A nanobody against a Methylobacterium DUF6894 protein

The starting design is a nanobody that sits across strands and loops of a DUF6894 domain-containing protein from Methylobacterium, using all three CDRs and part of its framework. The structures and binding outcomes here are all computed, not measured.

Target: MGARRYRFHCTDGRDAVFDLSGRLVQRERDLRGFAEQAARALMRGGDAHDAWVGWAVDVYDPLGRRRMTLPFADVPREGR

Starting nanobody: QVQLQESGGGLVQPGGSLRLSCAASGDFDSISFTGWYRQAPGHQRELVAVKASGGRTDYTESVKGRFTISRDNARKMVYLQMNSLKPEDTAVYYCNADKYRRYISDDDEYNYWGQGTQVTVSS

Here is the predicted structure of the unmutated complex.
């Protein structure tokens, strides 16, 4: 199975930060790492730890079907 | 449950405009995201435009500045205004609605699609 373009949208169900560029991902098992990356990018810009309550990364395949959801609360902090 | 039906596609010359409509029935008020995808022959379906219920929108790079997504909750409609059309915009356009749940159950449909409307841009 070749690489497919997945999109990593971040949302709390009301607000969203969309990822229309997406990423080519070779294997579905790699999706979590990319989702963690997306969440960390947003949280680096925030000033309060509780600003992201209820936020998650929703990962969509090229057909627009949701393949996984990763809550920001479940994302390990970067490197630390 | 939500049902979606697109309309407004057709044949148009380069530089022309079309407005796609997507009529929703059912529980449209619970929809968190609305969007438009397109699929050209021999290509995978691609995301074109998306709108969150909170108001944020985004567009794929090739349509920015030319296409505008909008949502009318009172009429249960989603629209795609397409201006300055190019031959590369030729595709079947699909309306999409996503009912936000953090975790999807087996028996629930949370991602809904229309049957598509053909847009052809040709001189």

Numbering is sequential along each chain, with no antibody scheme. The nanobody's F33, V50, A52 and D58 gather around target F18, while its D98 reaches target Y60 and R66. Framework residues Y37, L47 and W113 also make contact. Each candidate is built on, and compared with, the best design so far, called the reference.

The first candidate makes the change R102→F in CDR3, where arginine hydrogen-bonds to the backbone of target G54. Next to the reference, it is predicted to bind better. The phenylalanine rests against target G54 and P71, which plausibly suit a nonpolar ring. F102 is kept.

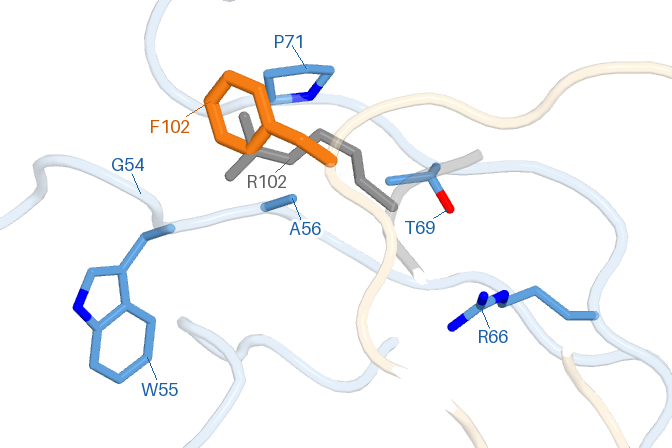
R102→F near target G54 and P71, with the old side chain gray, the new one orange and target residues blue. In every panel, a dashed line is a polar contact in that particular model; a bond that most other predictions lack is treated as absent in the text.

Next come D58→L in CDR2 and D98→Y in CDR3. The first aspartate lies against target F18 and L20, and the second has a hydrogen bond to target Y60 and a salt bridge to R66. This candidate is predicted to perform far worse than the reference. Leucine keeps the same neighbors, but tyrosine only leans on Y60. The lost polar bonds are a likely cost, though the two changes cannot be separated.

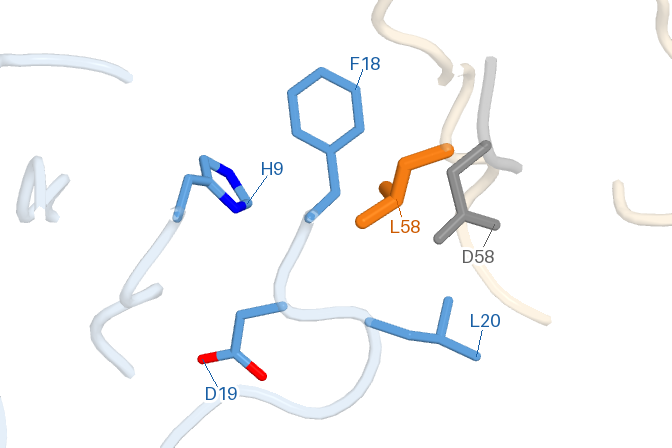
D58→L beside target F18 and L20.

Another pairing is D98→E with Y100→R. D98 holds target Y60 and R66, while Y100 touches target D12 and G13 and hydrogen-bonds to the target's G54 backbone. The computed result is a gain in binding. Glutamate preserves the aspartate's bonds, and arginine lies on target T11 and forms a salt bridge with target D58, despite the like charge of R66 nearby. Matching both target charges may help, but neither change can take the credit alone. Both carry forward.

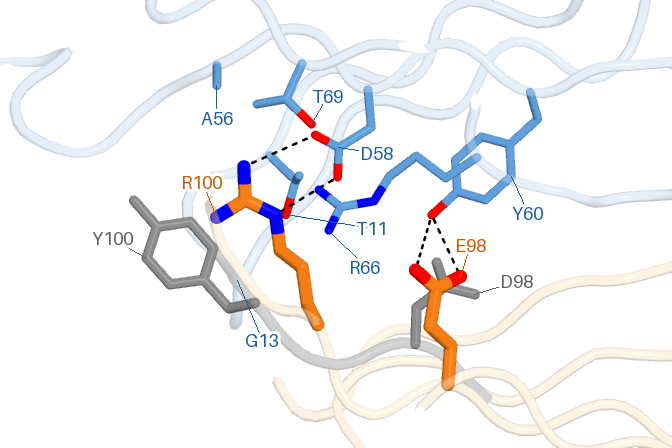
D98→E and Y100→R among target T11, D58, Y60 and R66.

G54→D alters a CDR2 glycine that shares a backbone hydrogen bond with target R14. Predicted affinity is sharply reduced. The bond survives, and the aspartate touches target R14 and D15. Placing one acid beside another may be the trouble.

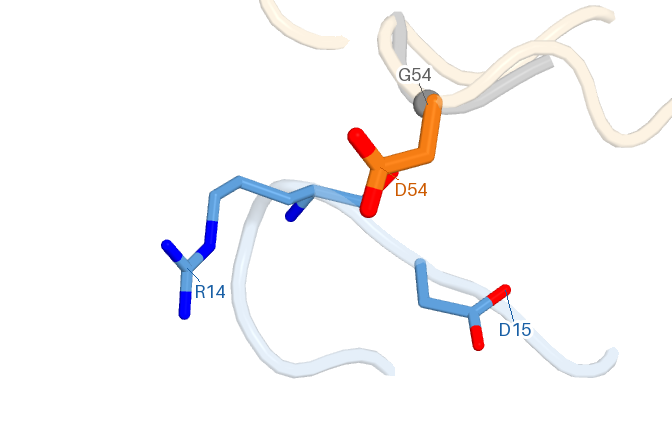
G54→D next to target R14 and D15.

G54→F comes with R100→H, altering both the glycine bonded to target R14 and the arginine paired with target D58. Modelled recognition of the target is much poorer than in the reference. Phenylalanine keeps the backbone bond and lies on R14, while histidine touches target G13 and makes no salt bridge. The missing charge pair, the added bulk at 54 or both could be responsible.

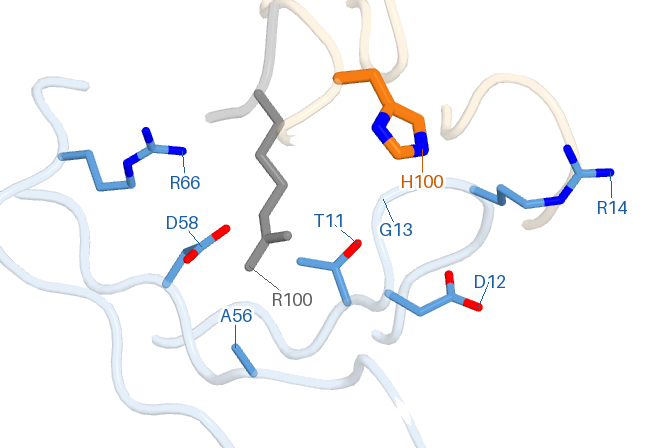
R100→H near target T11, G13 and D58.

D58→P replaces the nanobody aspartate resting on target F18 and L20. This candidate is predicted to bind far worse than the reference. No reliable docking arrangement emerges, so there are no contacts to read. Proline lacks a backbone NH and may distort this stretch of the nanobody.

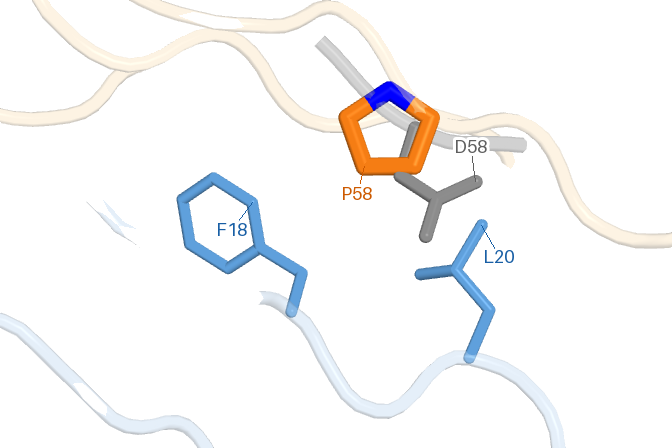
D58→P with target F18 and L20.

S32→L and D58→E change a CDR1 serine that grazes target G13 and that same aspartate over F18 and L20. The expected performance is far below the reference's. Its placement on the target is uncertain, and the loss cannot be pinned on either larger side chain.

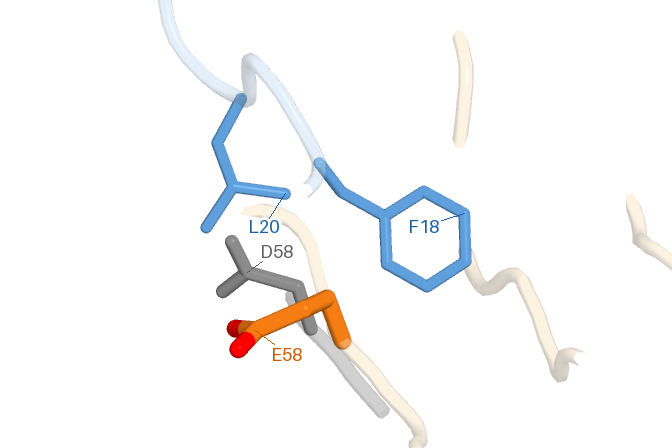
D58→E with target F18 and L20.

F33→Y adds a hydroxyl to the CDR1 ring that sits on target T11 and F18. The predicted result is a loss in binding. Tyrosine keeps those contacts, reaches target H9 and hydrogen-bonds to target D58 and Y60. However, the nanobody's R100 loses T11 and its salt bridge to D58, which R101 takes over. The hydroxyl may be displacing a better arrangement, so extra bonds need not mean a gain.

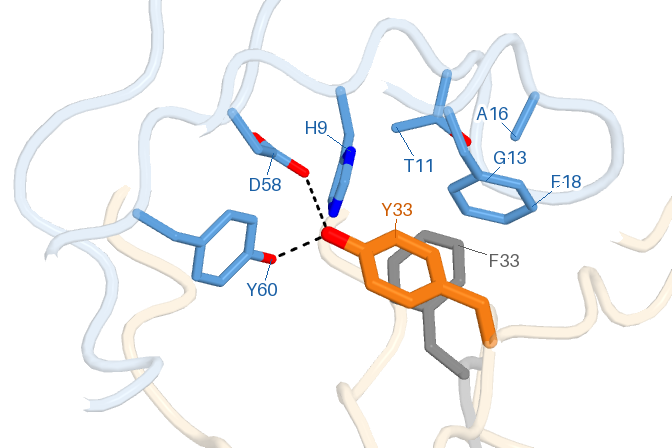
F33→Y among target H9, T11, F18, D58 and Y60.

R56→Y swaps a CDR2 arginine that currently forms a salt bridge with target D15. Computed affinity is reduced. Tyrosine still touches D15, but a neutral ring probably makes a poorer partner for that acid.

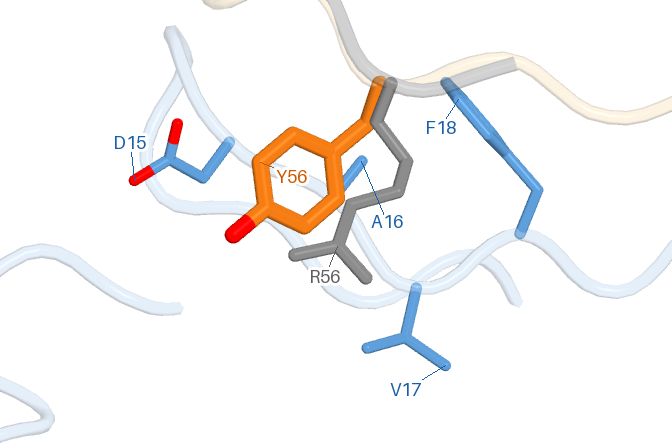
R56→Y near target D15, A16 and F18.

I104→K changes a CDR3 residue that only brushes target R66 and T69. Recognition is predicted to be poorer than in the reference. Lysine makes equally faint contact, with target T69 and P71, and the contacts do not explain the loss.

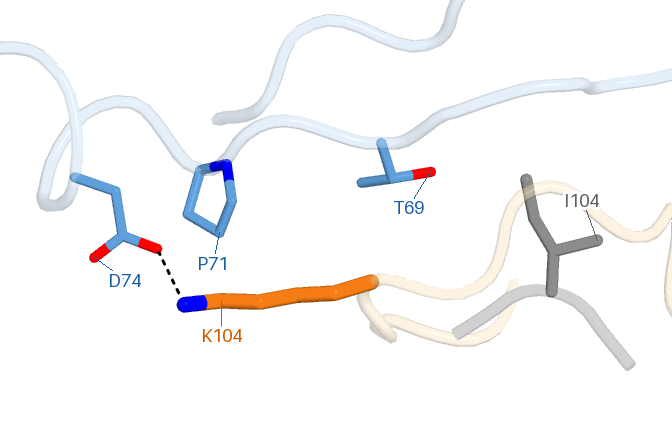
I104→K near target T69, P71 and D74, with the old binder laid onto the new pose.

S32→N returns to the serine that just reaches target G13. Next to the reference, this candidate is predicted to bind better. Asparagine settles against G13 and hydrogen-bonds to its backbone, and the nanobody's R56 gains contact with target F18. The longer polar side chain seems to span the gap better. N32 joins the reference.

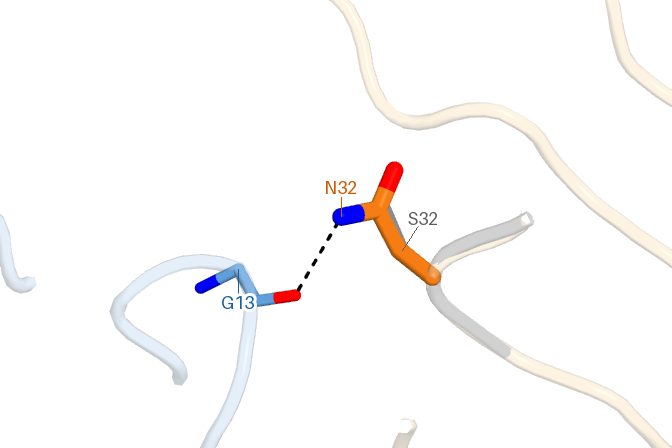
S32→N beside target G13.

R100→N replaces the arginine that lies on target T11 and pairs with target D58. The candidate performs far worse in the prediction. Asparagine finds no stable contact, and the nanobody's I104 comes away from target R66 and R67. A short, neutral side chain apparently lacks the reach and charge this site rewards.

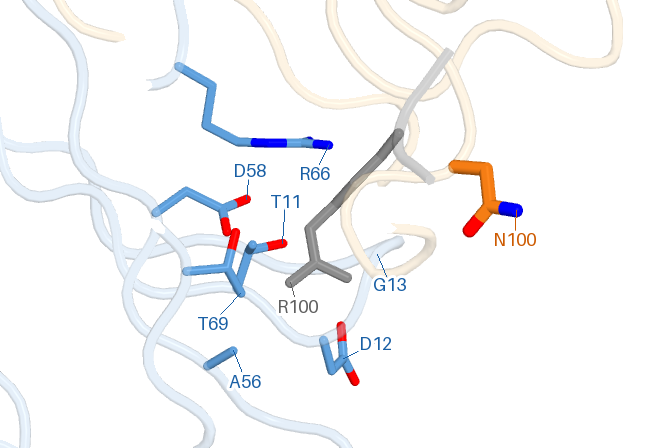
R100→N near target T11, D58 and R66.

F33→T trades the ring on target T11 and F18 for a small polar group. The modelled result is a large loss in binding. Threonine touches only F18, while N32 loses its bond to target G13 and R100 its salt bridge. The ring probably both fills space and supports neighboring contacts.

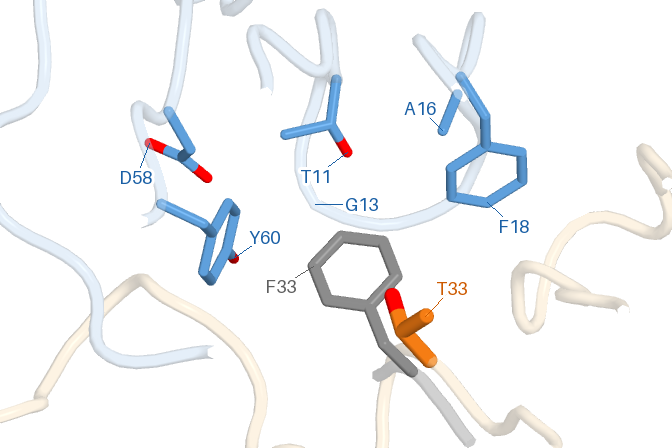
F33→T among target T11, G13 and F18.

N111→Y changes a CDR3 asparagine that hydrogen-bonds to the backbone of target G64. Expected affinity drops steeply. Tyrosine instead lies against target R65 and hydrogen-bonds to it. That exposed, flexible partner may be a poor substitute for a backbone anchor.

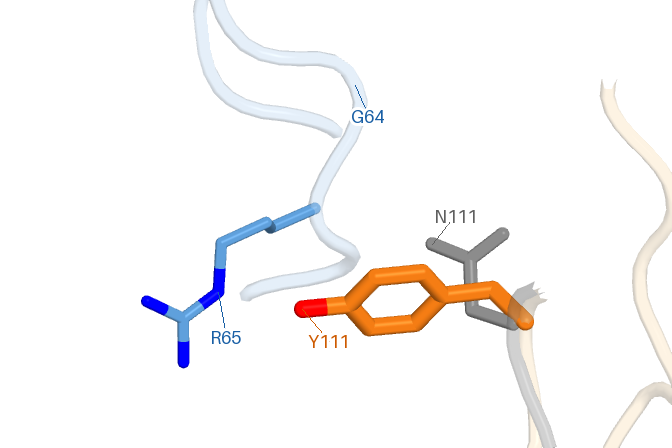
N111→Y beside target G64 and R65.

G54→D now appears with R100→F, at the positions holding the target's R14 backbone and its D58. Predicted recognition is much poorer than in the reference. The complex has no trustworthy geometry. Since G54→D was already costly alone, this says little about phenylalanine at 100.

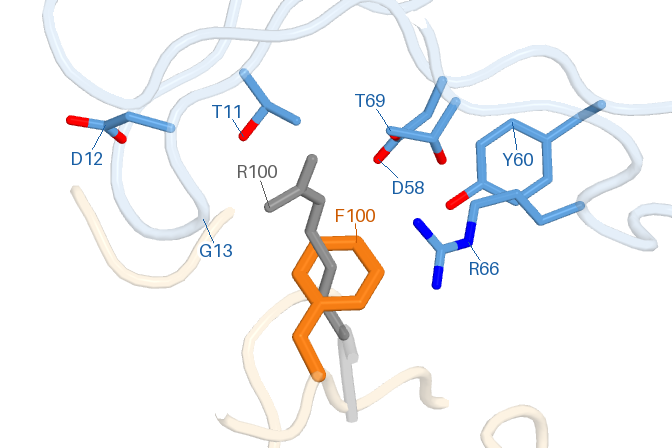
R100→F near target T11, D58 and R66, with the variant laid onto the earlier design's pose.

E98→Y replaces the glutamate bonded to target Y60 and R66. This candidate is predicted to bind far worse than the reference. The ring stays against Y60 but makes neither the hydrogen bond nor the salt bridge. With tyrosine now tested alone, the case for an acid here is stronger.

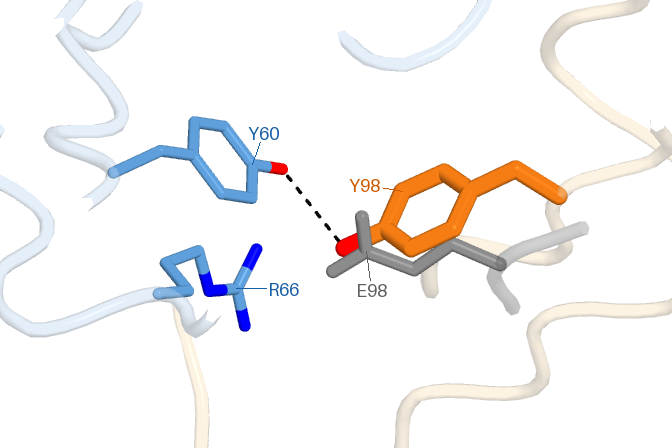
E98→Y beside target Y60 and R66.

G54→S revisits the glycine bonded to the target's R14 backbone. Its computed performance is on par with the reference, which stays unchanged. Serine preserves that bond and adds one to target D15. The position evidently has room for a small, neutral side chain, though it brings no clear benefit.

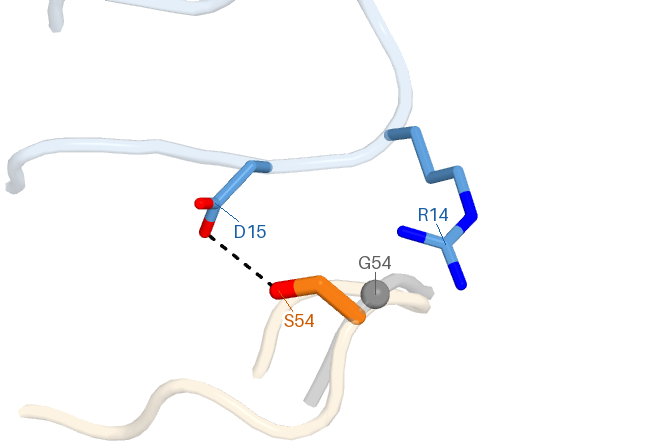
G54→S next to target R14 and D15.

The best design overall carries S32→N, D98→E, Y100→R and R102→F. It has a confidently modelled interface and is predicted to bind far better than the starting nanobody.

Final nanobody: QVQLQESGGGLVQPGGSLRLSCAASGDFDSINFTGWYRQAPGHQRELVAVKASGGRTDYTESVKGRFTISRDNARKMVYLQMNSLKPEDTAVYYCNAEKRRFYISDDDEYNYWGQGTQVTVSS

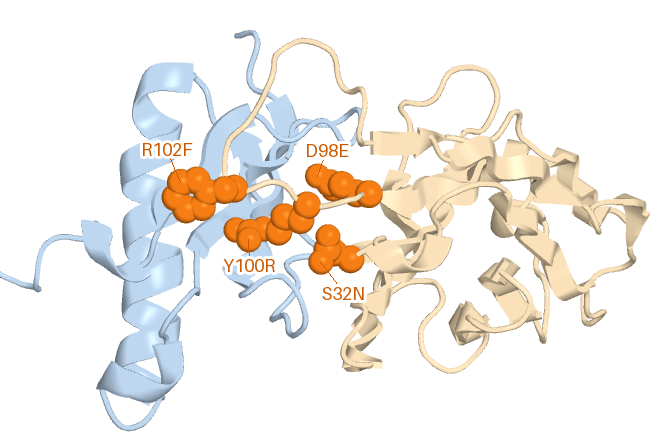
The final complex, with the target pale blue, the nanobody pale orange and side chains that differ from the start as orange spheres.

The predictions favor a binder that answers this target's neighboring charges, with an acid at 98 for target Y60 and R66 and an arginine at 100 for target D58. They favor phenylalanine at 33 over target T11 and F18, and asparagines at 32 and 111 to bond with the backbone at target G13 and G64. Phenylalanine is preferred to arginine at 102, although it is not among the final model's main contacts. Position 54 does best with glycine or serine, and R56, D58 and I104 of the nanobody outperform the alternatives tried, though only proline was tested alone at 58. The changes to avoid, by these predictions, are that proline, an aspartate at 54 beside target D15, a short neutral residue at 100, threonine at 33, and tyrosine at 33, 56, 98 or 111, even where it adds contacts.